Interviewer: The target is a bacterial DUF4254 domain-containing protein.

Target sequence: MDKALRIELLRRWLLVVFPSYLRYLSMLDKNRVWLDRFPLDRRTLVQRVLDEETAYCQRLADELEALGEYPELASYPEDAGRLNYLEMAVALQKTVERLEINVRRLSADRAEAAQDQAMAELLEDGIALLQRHIEELKPFALQWSSNASAT

Starting minibinder: SREEDRNEFVEDKLQKALERVRELNDSGDASIASRAFILESVKFYASLSGDSVHSDLVEEILKAIDQ

Modelled complex:
């Protein structure tokens, strides 16, 4: 895999993973935008997920630096502001959906990097990371669903 | 050196973040999205150099955000 393509993949996944919906929601919760409370176990889970996202992004930045490049961050996705109008459970459902989309995209990039063992391992670690986050966040989002589907 | 170049890159990003926060404060802009982006970006960039390298500048940014 040539150097330019490595840099492109590293920059792409930095721009996707760091400005996550969950990171945006965590900032809204800390600033008391909602009156709803995260119970302690859910706040702990959210913080761990964000710490793991940051650690993965630090690996991406380290690989960029090794190639003579530096990370550039972008703003949150344009539609993140719509999360302000949603109940927390619905916003978490949206977060899971976006993670699922990102797993599919990352899997496609992993397949293209198959001949570059170092890149393939890095992208596979990202897939595993996002899949674990999906599994951990799904029950949390479903438990709090406000759609009253108890009928 | 690579370390010096990285520290210069990080410092430039943090200085620009401080400038942006001060512009938002001066204009009276209370945008949560803009401030959240600046805050999380500052934390990430500072982490690239180690916590102590830019600690005074990071503190100044955090104070400015709290206004």
């Amino acid at each position: 895999m040539d150097k330019a393509l490595r840099i492109e993949l590293l920059r792409r996944w930095l721009l996707v993973v760091f400005p996550s919906y969950l990171r945006y929601l965590s900032m809204l919760d800390k600033n008391r935008v909602w009156l709803d409370r995260f119970p302690l176990d859910r706040r702990t889970l959210v913080q761990r997920v964000l710490d793991e996202e940051t650690a993965y992004c630090q690996r991406l930045a380290d690989e960029l630096e090794a190639l003579g490049e530096y990370p550039e961050l972008a703003s949150y996705p344009e539609d993140a502001g719509r999360l302000n109008y949603l109940e927390m459970a619905v916003a978490l459902q949206k977060t899971v959906e976006r993670l699922e989309i990102n797993v599919r995209r990352l899997s496609a990039d992993r397949a293209e990097a198959a001949q570059d063992q170092a890149m393939a391992e890095l992208l596979e670690d990202g897939i595993a990371l996002l899949q674990r986050h999906i599994e951990e966040l799904k029950p949390f989002a479903l438990q709090w669903s406000s759609n009253a589907s108890a009928t | 050196s690579r370390e010096e170049d990285r520290n210069e890159f990080v410092e430039d990003k943090l200085q620009k973040a401080l400038e942006r926060v001060r512009e938002l404060n001066d204009s009276g802009d209370a945008s949560i999205a803009s401030r959240a982006f600046i805050l999380e970006s500052v934390k990430f960039y500072a982490s690239l150099s180690g916590d102590s390298v830019h600690s005074d500048l990071v503190e100044e940014i955090l104070k400015a955000i709290d206004q």

Designer: All structures and outcomes here are model predictions, with none tested experimentally.

Interviewer: The first candidate changes the binder with Arg6→Asn and Leu39→Phe. What happens?

Designer: Arg6, in helix 1, forms a salt bridge with target Glu65 and rests against Tyr70; Leu39, in helix 2, has no consistent contact. Predicted binding is greatly reduced, with no reliable placement on the target. Losing the charge pair may be responsible, though neither change is isolated. Both are dropped.

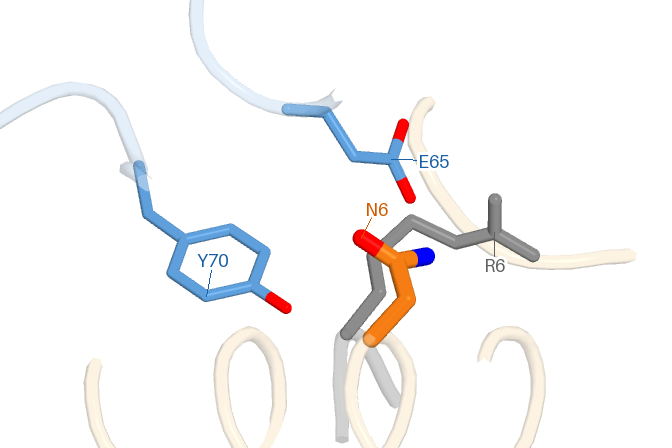
Arg6→Asn, with the old side chain gray, the new one orange, and target Glu65 and Tyr70 blue. The close-ups each come from a single predicted structure, whose polar contacts are dashed; a bond that most other predictions lack is treated as absent in the text.

Interviewer: What about Ser41→Asn with Ser55→Ile?

Designer: Ser41, in helix 2, grazes target Leu73; Ser55, in helix 3, makes no lasting contact. The modelled interface improves, and this becomes the running best. Asn41 sits against Leu73, while Ile55 stays unengaged. Binder Ala33 also gains target Tyr24, and binder Phe44 gains target Ala61. The longer asparagine plausibly fills a gap, but the credit belongs to the pair.

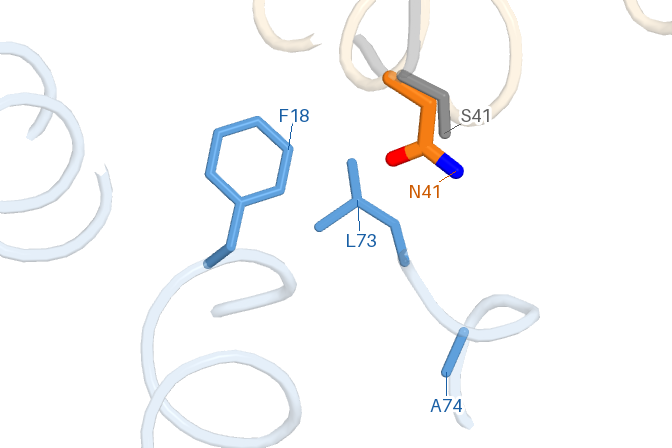
Ser41→Asn beside target Phe18, Leu73 and Ala74.

Interviewer: And Arg6→Pro with Ala36→Met?

Designer: Arg6 pairs with target Glu65, and Ala36, in helix 2, touches target Met27. The predicted effect is strongly negative, leaving no dependable bound arrangement. Proline removes the charge and can distort a helix, while methionine may crowd Met27. Neither is kept.

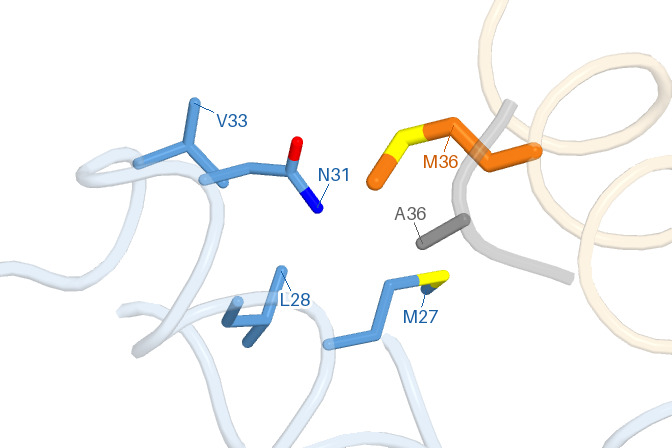
Ala36→Met with target Met27, Leu28, Asn31 and Val33.

Interviewer: How does Leu48→Phe fare?

Designer: Leu48, in helix 2, lies against target Pro71. The modelled interface deteriorates sharply, so the change is discarded. The ring keeps Pro71 and reaches target Ala61 and Glu65, but binder Ser47 loses its hydrogen bond to target Gln58, and binder Phe44 loses target Leu14. The ring may shift the helix without supplying a polar bond in return.

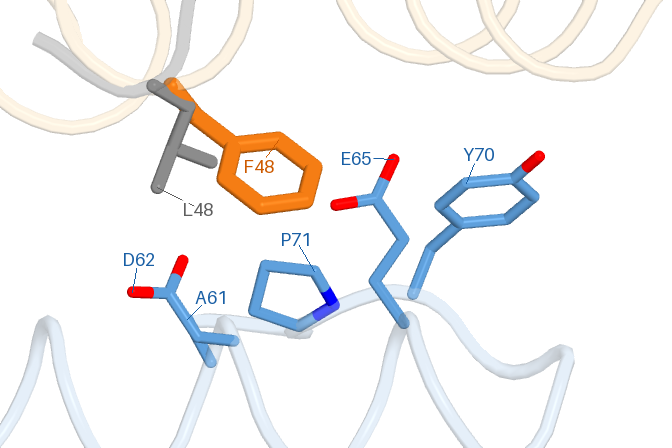
Leu48→Phe among target Ala61, Glu65 and Pro71.

Interviewer: What do Glu40→Leu and Tyr45→Pro do?

Designer: Both are in helix 2. Glu40 forms a salt bridge with target Arg23 and touches Phe18 and Met27. Tyr45 leans on target Leu73 and hydrogen-bonds to its backbone. Predicted binding is heavily reduced, with no convincing placement, and both are dropped. Each removes a polar anchor, and proline probably disturbs the helix too.

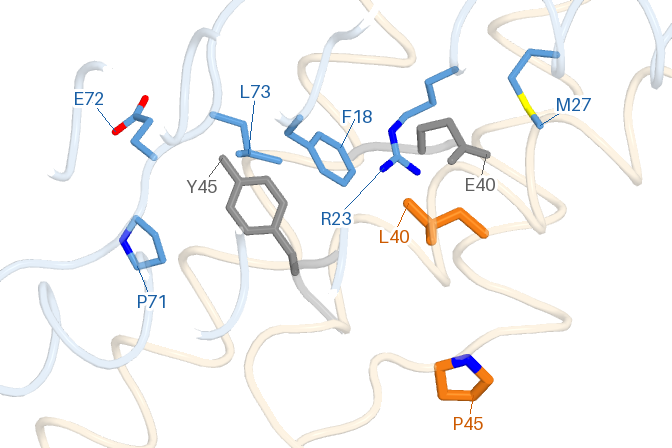
Tyr45→Pro and Glu40→Leu overlaid on the earlier design's pose, with target Arg23, Met27 and Leu73.

Interviewer: And Arg2→Lys with Tyr45→Leu?

Designer: Arg2, in helix 1, holds target Glu65 through a salt bridge and a backbone hydrogen bond; Tyr45 bonds to target Leu73. The predicted effect is very negative, and the binder's position becomes uncertain. Lysine keeps the charge but has less reach, and leucine lacks tyrosine's hydroxyl, so either could matter. The running best stands.

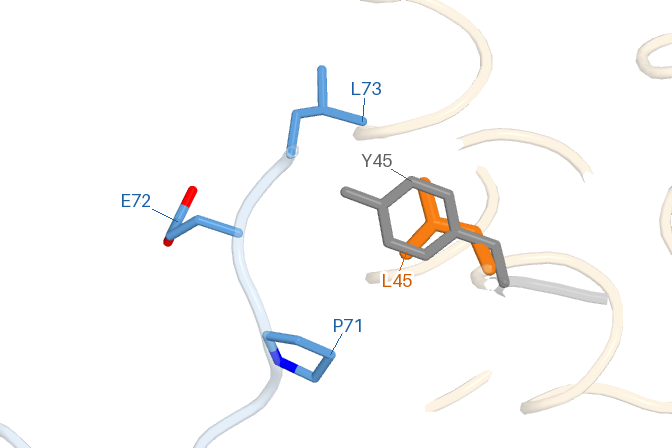
Tyr45→Leu near target Pro71, Glu72 and Leu73.

Interviewer: What about Glu40→Leu with Phe44→Tyr?

Designer: Glu40 pairs with target Arg23. Phe44, a helical turn along, nestles among target Leu14, Phe18, Cys57, Gln58, Ala61 and Leu73. Predicted binding is greatly reduced, without a trustworthy complex, so neither is kept. The cause could be the lost salt bridge, a hydroxyl in a mostly nonpolar pocket, or both.

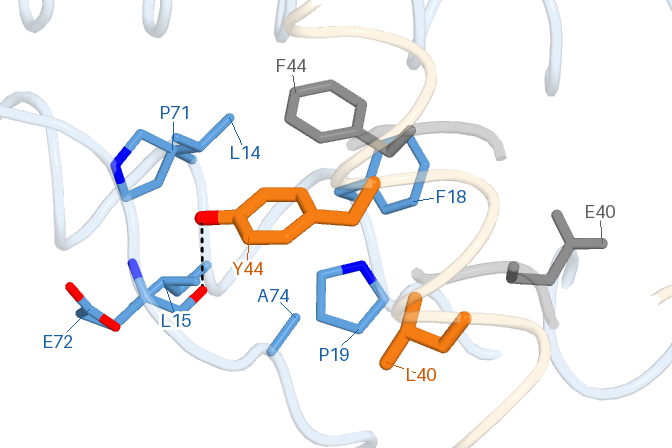
Phe44→Tyr and Glu40→Leu with target Leu14, Phe18 and Pro71.

Interviewer: And Glu40→Leu alone?

Designer: This replaces the partner of target Arg23 while retaining binder Phe44. The modelled interface deteriorates markedly, and glutamate stays. Leucine touches more of the target, adding Pro19, Leu73 and Tyr76, but the salt bridge disappears and Phe44 loses target Cys57, Gln58 and Ala61. Extra nonpolar contact apparently cannot replace a charge pair that helps seat the helix.

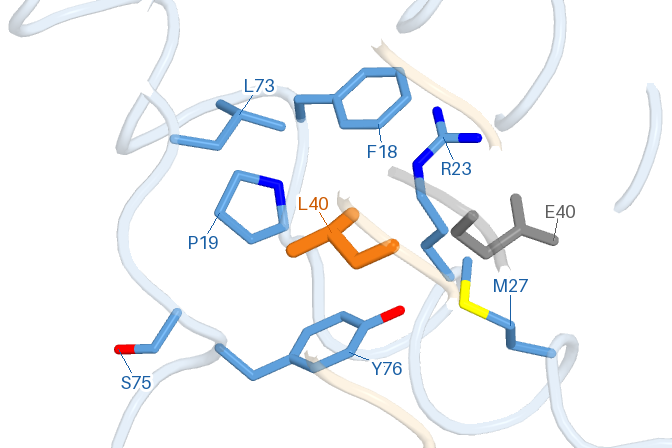
Glu40→Leu among target Phe18, Pro19, Arg23, Met27 and Tyr76.

Interviewer: How does Leu48→Trp fare?

Designer: Leu48 still rests on target Pro71. Predicted binding is improved, giving a new running best. Tryptophan spreads across target Ala61, Glu65, Tyr70 and Pro71 and hydrogen-bonds to Asp62. Binder Tyr45 gains a bond to the Pro71 backbone, although binder Phe44 again loses target Leu14. Given the phenylalanine result, the broader ring and its NH donor probably matter more than aromatic character alone.

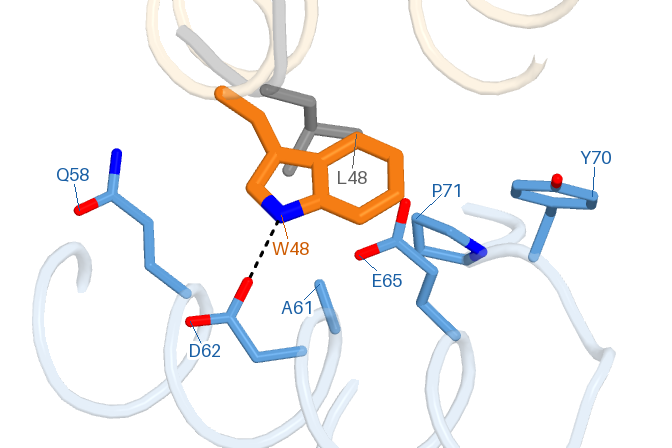
Leu48→Trp among target Ala61, Asp62, Glu65, Tyr70 and Pro71.

Interviewer: What follows from Ser34→Gly and Leu39→Arg?

Designer: In helix 2, Ser34 just brushes target Tyr76, and Leu39 has no regular partner. Predicted binding is essentially unchanged. Neither new residue engages the target consistently, which may explain the tolerance. The pair is not carried forward.

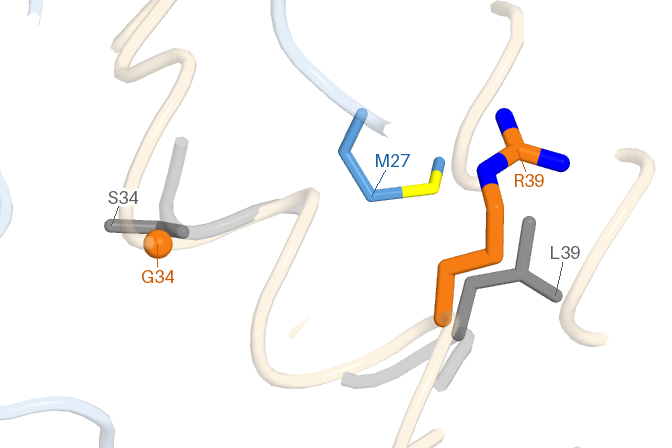
Ser34→Gly and Leu39→Arg with target Met27.

Interviewer: And Arg6→Tyr?

Designer: Arg6 now forms salt bridges with target Asp62 and Glu65. The predicted effect is strongly negative, with no reliable docking, so arginine stays. This single change suggests that the acidic patch needs a positive partner, consistent with the earlier asparagine and proline candidates.

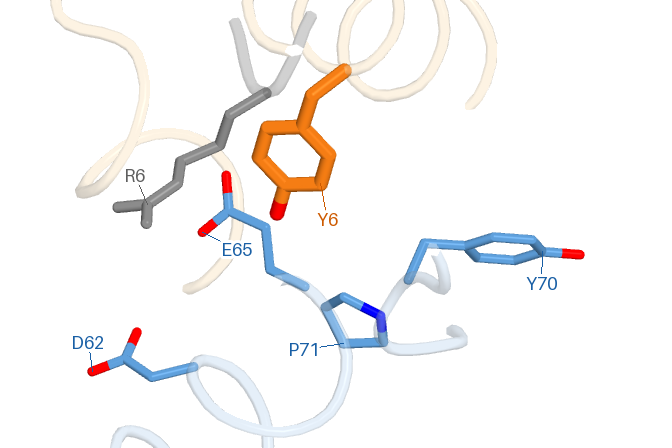
Arg6→Tyr near target Asp62, Glu65 and Tyr70.

Interviewer: What about Asp5→Ser with Phe44→Leu?

Designer: Asp5, in helix 1, skims target Tyr70; Phe44 contacts target Phe18, Cys57, Gln58 and Leu73. Predicted binding is severely reduced, and no clear binding arrangement emerges. Leucine may underfill the pocket, though the serine's share is unknown. Both are discarded.

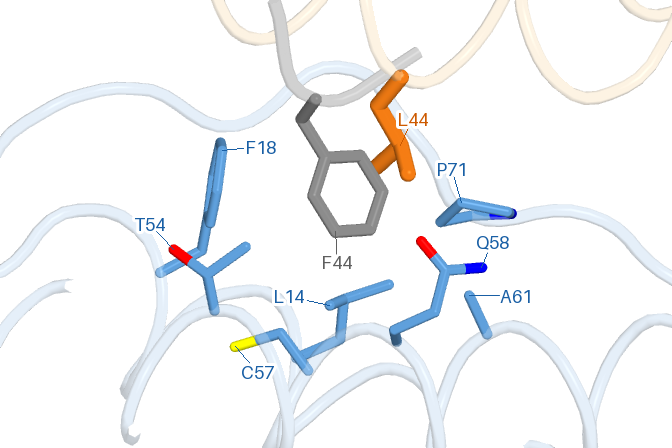
Phe44→Leu with target Phe18, Cys57 and Gln58.

Interviewer: And Ala36→Gly with Asp66→Asn?

Designer: Ala36 meets target Met27, while Asp66, in helix 3, has no stable contact. The predicted effect is positive, and both join the running best. Gly36 only grazes Met27, and Asn66 remains unengaged, so the contacts do not explain the gain.

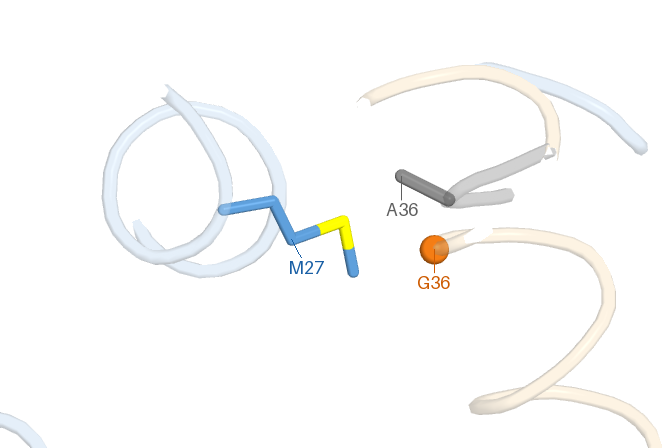
Ala36→Gly beside target Met27.

Interviewer: What do Lys13→Glu and Phe44→Ile do?

Designer: Lys13, in helix 1, forms a salt bridge with target Glu72, and Phe44 occupies the pocket by target Phe18. Predicted binding is greatly reduced, with the placement unresolved. Glutamate may repel Glu72, and branched isoleucine may fit poorly where a flat ring sat. Neither is retained.

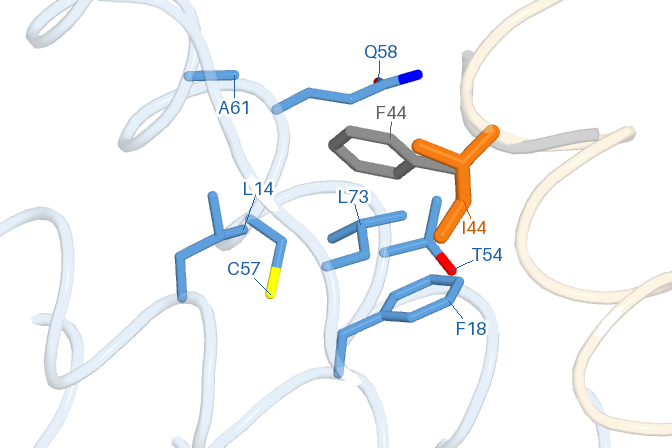
Phe44→Ile overlaid on the earlier design's pose, with target Phe18, Cys57 and Leu73.

Interviewer: And Phe44→Tyr alone?

Designer: Phe44 is surrounded by target Phe18, Cys57, Gln58, Ala61 and Leu73. The predicted effect is very negative, with no credible complex, so phenylalanine stays. Only a hydroxyl is added, suggesting that the pocket lacks room or a hydrogen-bond partner for it.

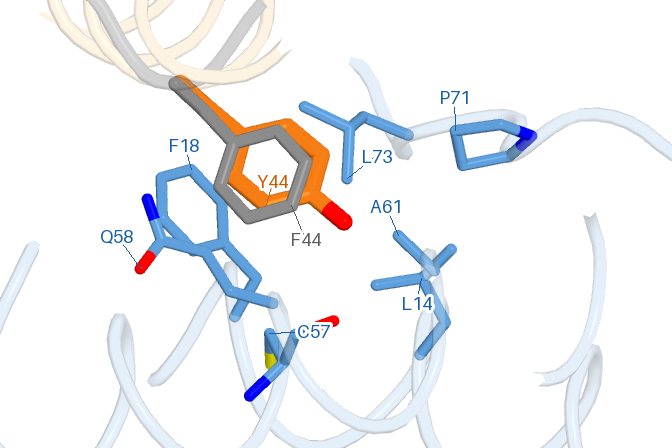
Phe44→Tyr overlaid on the earlier design's pose, with target Phe18, Cys57, Ala61 and Leu73.

Interviewer: How about Asp5→Lys with Arg20→Glu?

Designer: In helix 1, Asp5 lightly touches target Tyr70, and Arg20 has no persistent contact. Predicted binding is about unchanged, and the running best stands. Lys5 still only brushes Tyr70 and Glu20 stays unengaged, so these charges seem to matter little, unless their effects cancel.

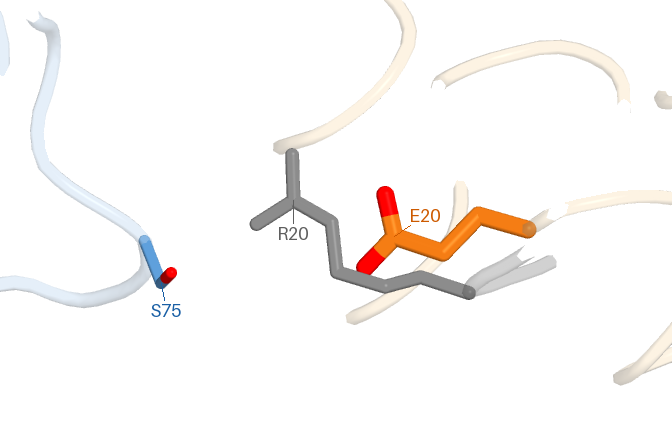
Arg20→Glu with target Ser75.

Interviewer: Which design is best overall?

Designer: The one carrying Ala36→Gly, Ser41→Asn, Leu48→Trp, Ser55→Ile and Asp66→Asn. Its predicted binding is greatly improved over the start, and its interface is modelled with confidence.

Final sequence: SREEDRNEFVEDKLQKALERVRELNDSGDASIASRGFILENVKFYASWSGDSVHIDLVEEILKAINQ

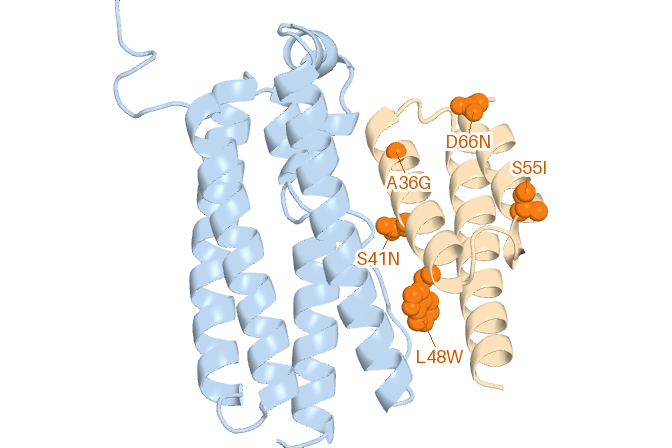
The final complex, with the target pale blue, the binder pale orange and the side chains that differ from the start as orange spheres.

Interviewer: What does this target want from a binder?

Designer: The predictions favor aromatic packing held by polar anchors along helix 2. That means phenylalanine at 44 for the pocket around target Phe18 and Leu73, tryptophan at 48 to cover target Pro71 and bond to Asp62, and glutamate at 40 opposite target Arg23. Binder Asn41 and Tyr45 bond to the backbone of the target's Pro71–Ala74 stretch, binder Ser47 bonds to target Gln58, and binder Phe37 adds packing around target Tyr24 and Met27, though none of these is tested alone.

On helix 1, the predictions favor positive side chains facing target acids, most clearly Arg6 opposite Glu65, with weaker evidence for Arg2 nearby and Lys13 opposite Glu72. They argue against trading salt bridges for nonpolar bulk, placing tyrosine at 44 or phenylalanine at 48 and, less certainly, using aliphatic residues at 44 or proline in these helices.